Stepwise changes to a minibinder against a Hahella Knr4/Smi1-like protein

The target was a Knr4/Smi1-like domain-containing protein from Hahella.

Target sequence: MKVGKYELPKEIDSLIESGIWPLTDDQEFAQHEKMLIEKSMLSRVVIDEAKIYFYKPPFLNAKKRIEYGDDIVLSKFDSNENIDPEKLIILGDFGAGSDSFWGVYYKDELSAPIVIKEKWNENGKRLGWVELFSNFSELCELLEK

Starting minibinder sequence: EFDELSPRVQFHILRSALRRLAAEGKIDSEEYRRVFDETARILLKGYGAEKYKDDSGRLSERKLYDLFNR

Here is the predicted structure of the unmutated complex.
Amino acid sequence: MKVGKYELPKEIDSLIESGIWPLTDDQEFAQHEKMLIEKSMLSRVVIDEAKIYFYKPPFLNAKKRIEYGDDIVLSKFDSNENIDPEKLIILGDFGAGSDSFWGVYYKDELSAPIVIKEKWNENGKRLGWVELFSNFSELCELLEK
Amino acid sequence: EFDELSPRVQFHILRSALRRLAAEGKIDSEEYRRVFDETARILLKGYGAEKYKDDSGRLSERKLYDLFNR
């Protein structure tokens, strides 16, 4: 599965086939009842968020989100950050109205992507994008079978 | 195509558009409500809308916001 020139992690295809990663709207909505990552595990890894939400395909990079007019995503790419919106494929959020996203980031075209998320301080101030995992397999280890 | 995107992605994009139009004074509160209700109906396809309605029977922005935030 590709977005632009970037091949997405093959684990996504495997997780879709096994029924873990959502493929349909109904499967995406099921996450309101039960998250894909156990809450106790999530709070150990993501201390500034209470929920995590995974989008069904098709996926968009942040540039395409901005082209669709998503001003909230646009606001995440200021001059103080070296994150290229074309290289960031947004795979989910931490709540639909949370204005906090996560995805895979391709530091260069030939490398496997890292997993990044937005970071927030105790006062709710955005601190920018941070690496959550150095590889996608680390995220997959948190998903319930 | 937009219609095939994740419902959550559709919601984020449409909400941004509505907020921009309202901030620019191009839609009034009735138009904002109507378009928001239609957006919510699209996003709730296949999920069941009744628990997202307010006491007047309209789709509730607050309840939909809480659903997608929680």

All structures and effects on binding described here were computed, and none has been tested by experiment.

The first trial made the changes Glu1→Phe/Phe11→Tyr, and predicted affinity stayed about level. At the binder's N-terminus, Glu1 had only grazed target Tyr68, whereas phenylalanine lay against target Pro58 and Leu60, a suitably nonpolar surface. In helix 1, Tyr11 did not retain the faint contact of Phe11 with target Ala96. Binder Ser16 also lost a hydrogen bond to the backbone of target Asp71, so gains and losses may have cancelled. The starting design remained the incumbent.

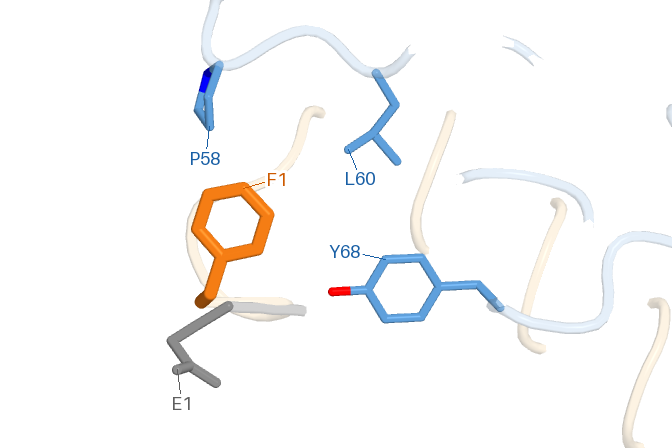
Glu1→Phe beside target Pro58, Leu60 and Tyr68, with the old side chain in gray, the new one in orange and target residues in blue. In every panel, a dashed line is a polar contact in that particular model; the text counts only contacts that most of the models share.

With Phe11→Tyr/Asp28→Gly, trial 2 ranked far higher and became the incumbent. Neither Tyr11 nor the binder's loop position 28 touched the target consistently, so the contacts did not explain the gain. Glycine may have eased the loop's geometry, or removed a charge unfavorable near an acidic target. Tyr11 had brought no net benefit in trial 1, which hinted at Gly28, but neither change was tested alone.

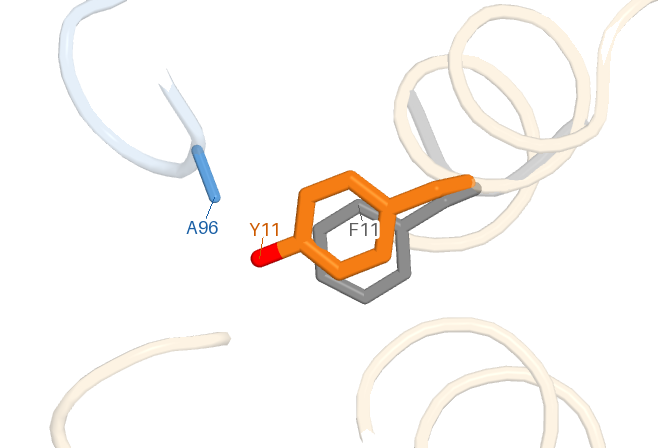
Phe11→Tyr and target Ala96.

In trial 3, Arg8→Tyr/Arg20→Trp was predicted to weaken binding greatly, and the complex could not be modeled reliably. Both arginines belonged to helix 1. Arg8 had rested against target Glu28, Tyr53 and Tyr55 and formed a salt bridge with Asp93, while Arg20 had paired with target Asp71 and hydrogen-bonded to the Gly69 backbone. Neutral aromatic rings could replace neither ion pair, a likely reason for the decline.

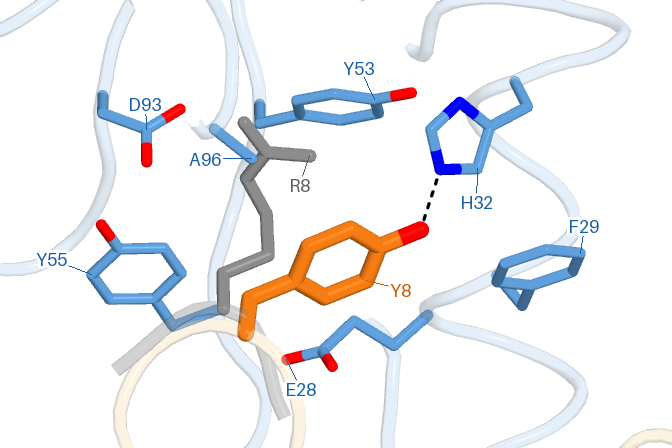
Arg8→Tyr among target residues including Glu28, Tyr53, Tyr55 and Asp93.

Trial 4 combined Arg20→Tyr/Gly48→Arg, and computed binding went down sharply, leaving the binder's placement uncertain. Again the charge that had paired with target Asp71 was removed. Gly48, in the loop after helix 2, had hydrogen-bonded through its backbone to target His32, and a long side chain may not have fitted so near the surface. Either change could have been responsible.

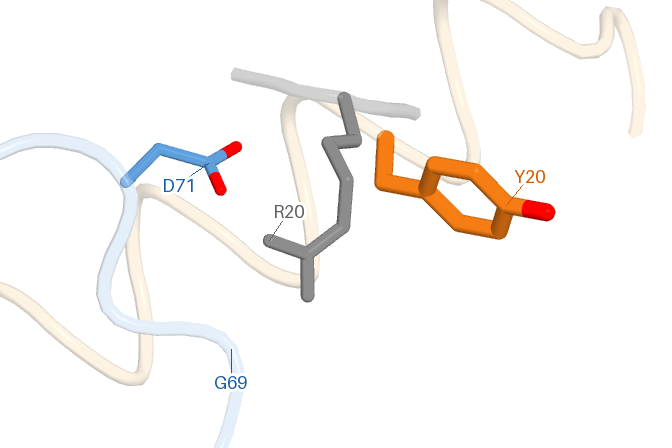
Arg20→Tyr near target Gly69 and Asp71, with the variant superimposed on the incumbent's pose.

The Ser6→Arg/Pro7→Leu variant of trial 5 was expected to be a much weaker binder and had no dependable binding mode. Ser6, just before helix 1, had hydrogen-bonded to target Glu28 and lain against Tyr55. Pro7 had begun the helix, fitting against target Asp25, Glu28 and Phe29. Serine followed by proline is a favorable way to start a helix, so the larger residues may have disturbed both local structure and fit.

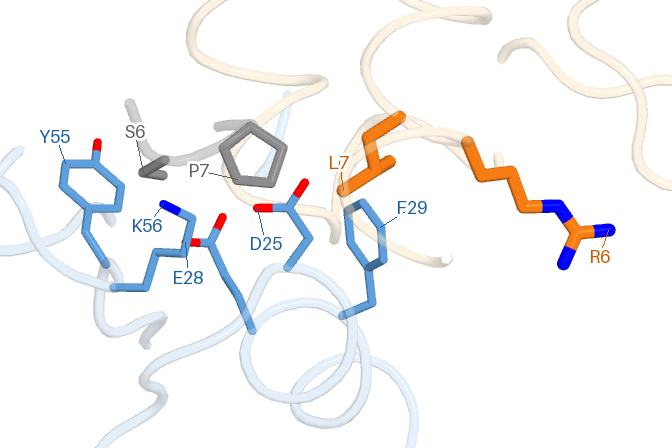
Ser6→Arg/Pro7→Leu overlaid on the incumbent's pose, near target Asp25, Glu28, Phe29, Tyr55 and Lys56.

Predicted affinity fell steeply with Pro7→Met/His12→Asn in trial 6. Methionine still reached target Asp25 and Phe29, although binder Arg8 lost its backbone hydrogen bond to Glu28. His12, in helix 1, had hydrogen-bonded to target Asp93 and leaned on Phe101, both strand residues. The smaller asparagine only brushed target Arg65, Asp70 and Phe101. Losing a ring that served both a polar and an aromatic partner plausibly contributed.

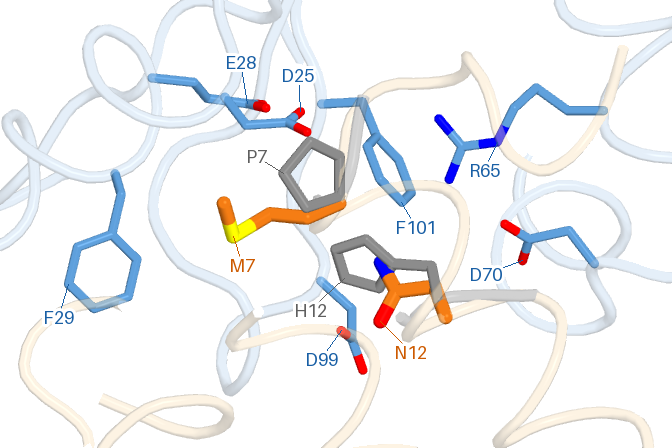
Pro7→Met/His12→Asn with target residues including Asp25, Glu28, Phe29, Arg65, Asp70 and Phe101.

Trial 7 introduced Ser6→Lys/Pro7→Leu and ranked far lower, again without a trustworthy complex. Like arginine, lysine offered a positive charge near target Glu28, but this did not make up for replacing the compact pair that had fitted against Glu28, Phe29 and Tyr55. Because trials 5 and 7 shared Leu7, that change alone could have accounted for both results.

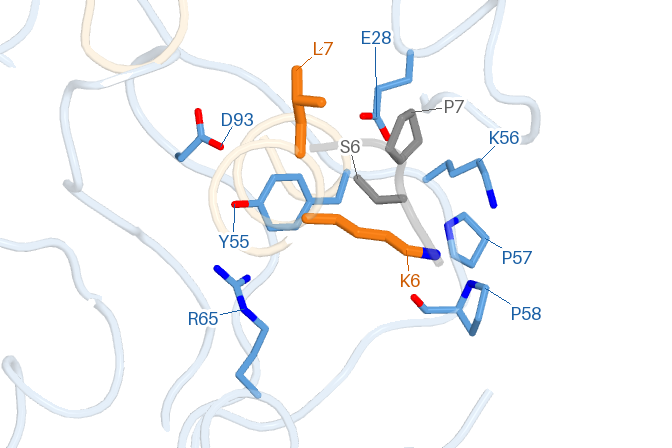
Ser6→Lys/Pro7→Leu placed on the incumbent's pose, with target residues including Glu28, Tyr55 and Lys56.

In trial 8, Ser6→Pro/Leu67→Glu sent computed binding down by a wide margin, and no convincing docked arrangement emerged. Pro7 was retained this time, but proline at position 6 lacked serine's hydroxyl for bonding to target Glu28. Leu67, in helix 3, had made only marginal contact with target Gly97. Glutamate there may have been repelled by nearby target Asp99 or upset the binder's own packing.

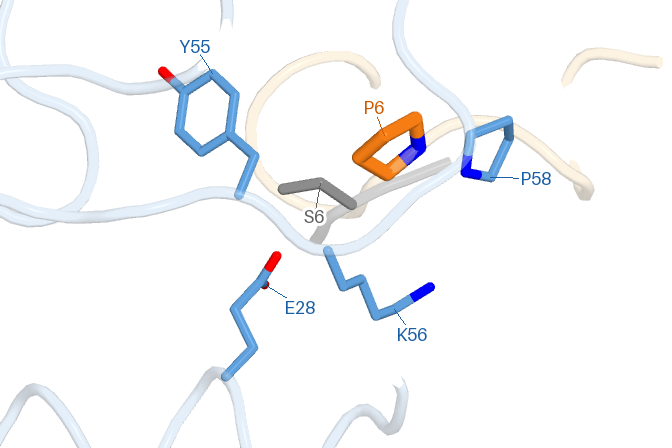
Ser6→Pro beside target Glu28, Tyr55, Lys56 and Pro58.

Val9→Trp/Arg19→Tyr, in trial 9, was predicted to weaken binding severely, and the binder's position was left unresolved. In helix 1, Val9 had sat against target Tyr55 and Arg65, and Arg19 against target Ile72. Tryptophan may have been too bulky for the space valine occupied, while tyrosine removed a positive charge near target Asp99.

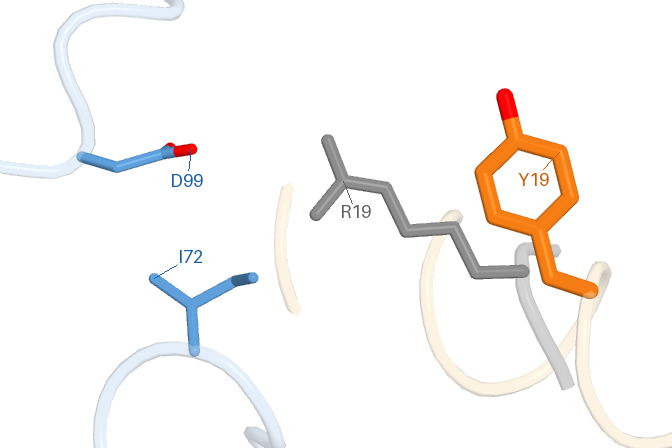
Arg19→Tyr near target Ile72 and Asp99, with the variant aligned to the incumbent's pose.

Trial 10, Val9→Pro/Ser29→Thr, also gave a design expected to be a much weaker binder. Proline kept valine's contacts with target Tyr55 and Arg65, and the binder's loop position 29 had no lasting target contact before or after. However, binder Arg8 lost its hold on target Glu28, and His12 exchanged its hydrogen bond to target Asp93 for one to Arg65. A second proline so early in helix 1 may have displaced these neighbors.

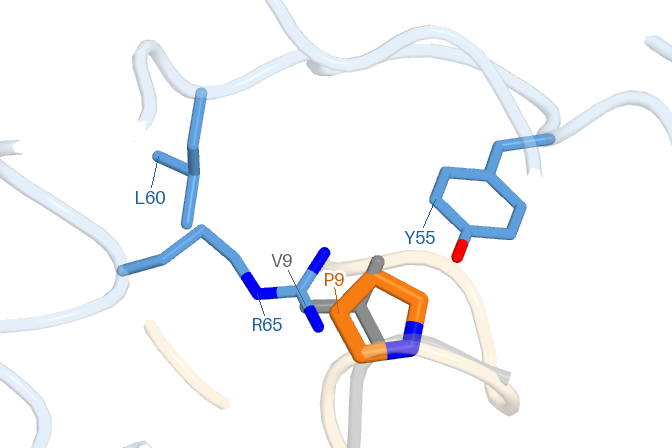
Val9→Pro with target Tyr55, Leu60 and Arg65.

For Leu44→Ile/Gly46→Thr in trial 11, predicted affinity rose, and the variant became the incumbent. Both changes lay in helix 2. Position 44 made no regular target contact with either residue. Gly46 had only skimmed target Phe29 and His32, whereas threonine supplied a side chain that settled against the Phe29 ring. Binder Tyr47 also gained contact with target Asp93, and Arg70 a hydrogen bond to the target Gly97 backbone. Filling the space beside Phe29 was a plausible explanation, though Ile44 may have helped from within the binder.

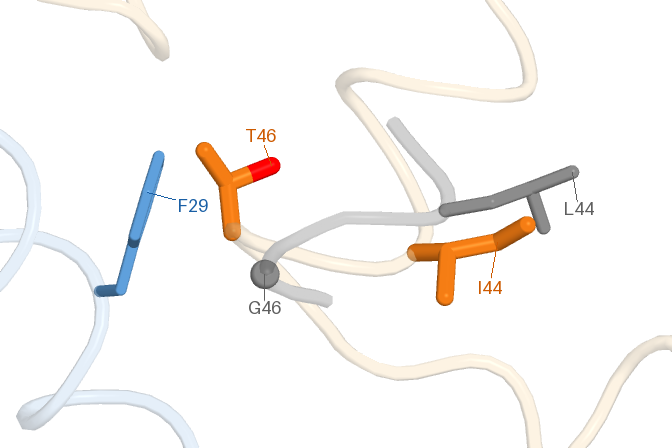
Leu44→Ile/Gly46→Thr and target Phe29.

Trial 12 carried Tyr32→Phe/Leu67→Val and ranked far lower. Position 32, in helix 2, stayed clear of the target, so the missing hydroxyl could have mattered only indirectly. Leu67 lay against target Ala96 in the new incumbent, and the shorter valine did not reach it. Binder Tyr11 also lost its packing on Ala96, and Arg8 switched its salt bridge from target Glu28 to Asp93. These shifts suggested a loosened fit around the Ala96 loop.

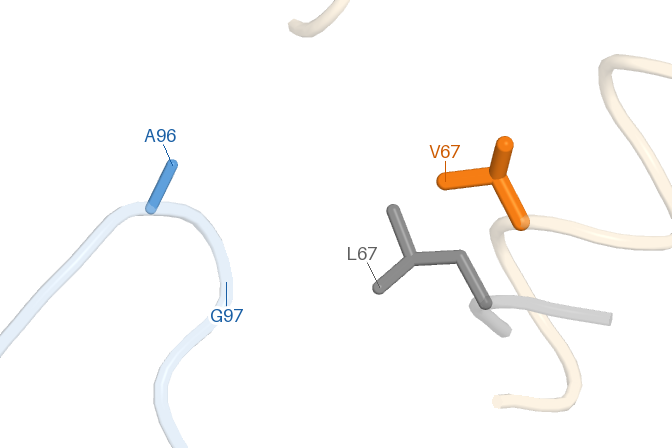
Leu67→Val near target Ala96 and Gly97.

With Leu5→Phe/Leu67→Met in trial 13, computed binding was essentially unchanged. In the N-terminal loop, phenylalanine kept leucine's contacts with target Leu60 and Tyr68 and added Pro58. Methionine, unlike valine, still reached target Ala96 and also touched Gly97. In exchange, binder Phe2 left target Tyr68 and Arg15 lost a hydrogen bond to the Ala96 backbone. Both positions appeared to tolerate another sizeable hydrophobic residue, but the incumbent was kept.

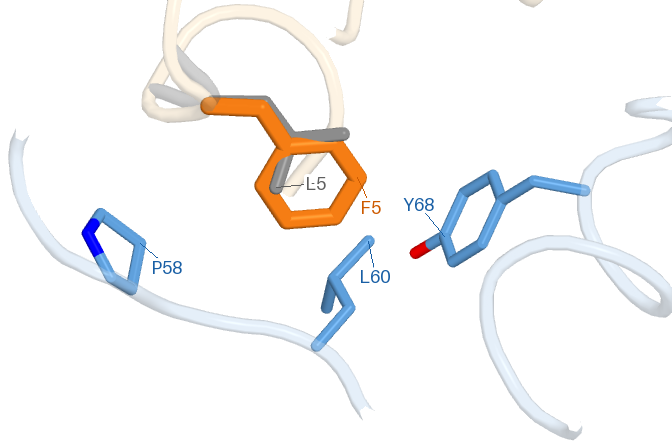
Leu5→Phe against target Pro58, Leu60 and Tyr68.

Leu5→Lys/Pro7→Ser, in trial 14, produced a large fall in predicted affinity. Lysine retained contact with target Tyr68 but not Leu60, bringing a charge to a nonpolar patch. Pro7 had contacted target Asp25, Glu28, Phe29 and Lys56, whereas serine hardly met even Glu28. The hydrogen bonds from binder Glu4 to target Lys56 and from Ser6 to target Glu28 disappeared too, suggesting that the N-terminal segment had loosened as a whole.

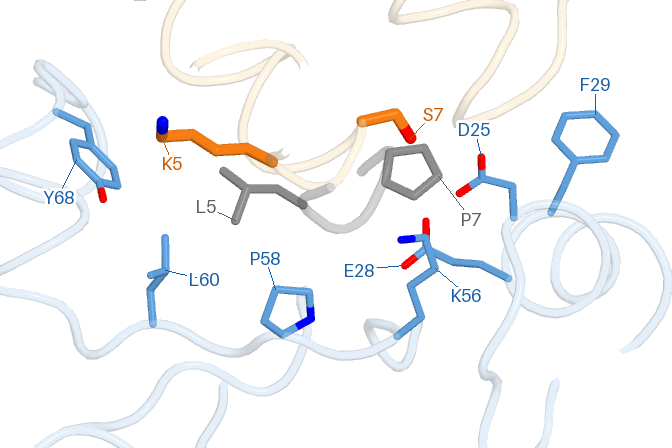
Leu5→Lys/Pro7→Ser with target residues including Glu28, Phe29, Leu60 and Tyr68.

In trial 15, Tyr11→Val/Gly48→Thr was predicted to weaken binding substantially. Although Tyr11 had no stable target contact when introduced, in this incumbent it lay against target Ala96 and hydrogen-bonded to its backbone. Valine, short and lacking a hydroxyl, did neither. Thr48 lost glycine's light contact with target His32, and binder Arg8 again moved from target Glu28 to Asp93. The loss at Ala96 was a likely contributor, but the loop may also have needed glycine, as trial 4 had hinted.

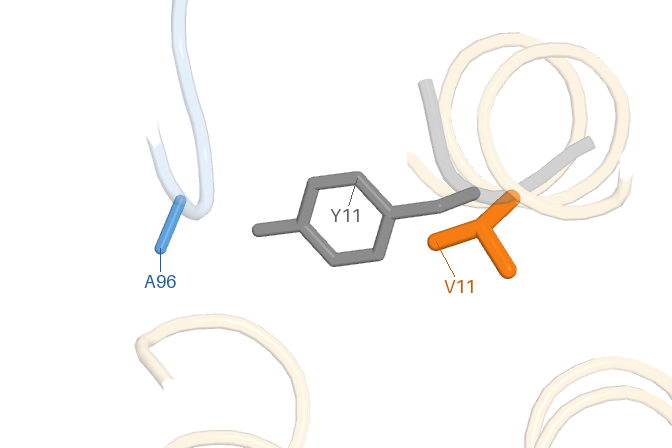
Tyr11→Val and target Ala96.

The Glu4→Ile/Ile13→Leu design of trial 16 ranked about level with the incumbent and was not adopted. Ile4 preserved the loop's hydrogen bond to target Lys56, which used the binder's backbone, and added contact with Pro58. In helix 1, Leu13 kept the contact with target Tyr68 and also reached Asp70, while binder Phe2 lost Tyr68. As in trials 1 and 13, extra nonpolar contact at Pro58 brought no net predicted gain.

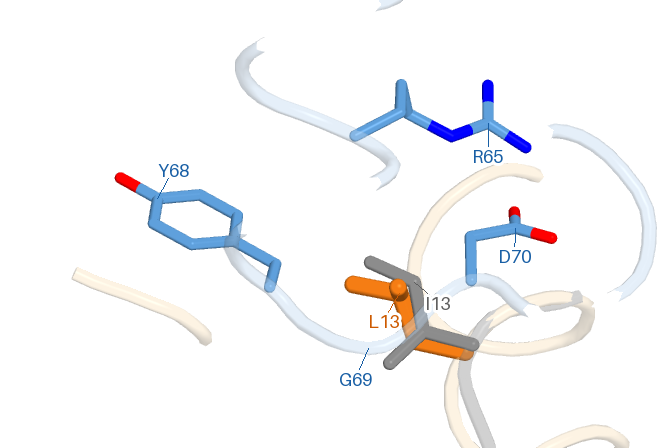
Ile13→Leu beside target Arg65, Tyr68, Gly69 and Asp70.

Computed binding went down markedly with His12→Arg/Tyr52→Ile in trial 17. Arginine kept the contact with target Phe101, formed salt bridges with Asp93 and Asp99, and hydrogen-bonded to the Gly95 backbone. However, it also came close to the like-charged target Arg65, and binder Pro7 and Arg8 lost contacts with target Glu28. In the loop after helix 2, Ile52 gave up tyrosine's slight contact with target Ala96. Repulsion, crowding or poorer packing within the binder may have outweighed the new ion pairs.

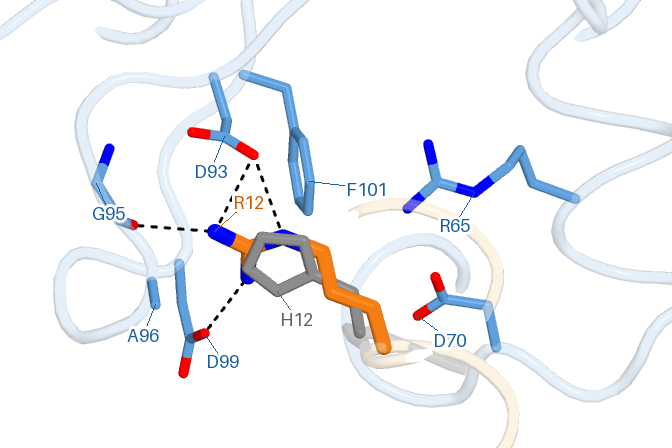
His12→Arg among target residues including Arg65, Asp93, Asp99 and Phe101.

The best design overall was that of trial 11, carrying Phe11→Tyr/Asp28→Gly/Leu44→Ile/Gly46→Thr. It was expected to be a much stronger binder than the starting design, and its interface was modeled with confidence.

Final minibinder sequence: EFDELSPRVQYHILRSALRRLAAEGKIGSEEYRRVFDETARILIKTYGAEKYKDDSGRLSERKLYDLFNR

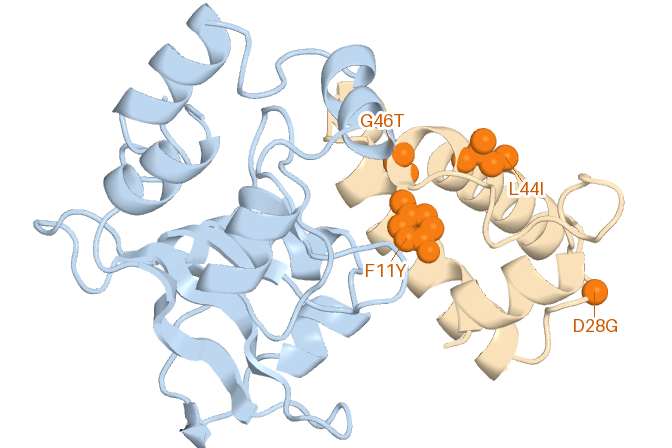
The final complex, with the target in pale blue, the binder in pale orange and side chains that differ from the start as orange spheres.

Taken together, the predictions favored an interface carried by helix 1 and the loop before it, although paired changes left individual contributions uncertain. They favored the compact binder residues Ser6, Pro7 and Val9 against target Glu28, Phe29 and Tyr55, and a hydrophobic residue at position 5 against target Leu60 and Tyr68. The target's acidic groups were matched by binder Arg8 at Glu28 or Asp93, Arg15 at Asp99 and Arg20 at Asp71, with His12 spanning Asp93 and Phe101. Support came from binder Thr46 on target Phe29, and from Tyr11, Tyr47 and a leucine or methionine at position 67 around target Ala96. The best design also had glycine at binder positions 28 and 48. The predictions argued against replacing Ser6, Pro7 or His12, exchanging the helix 1 arginines for aromatic residues, putting tryptophan or proline at position 9, placing charges at positions 5 or 67, and shortening the side chains that reached target Ala96.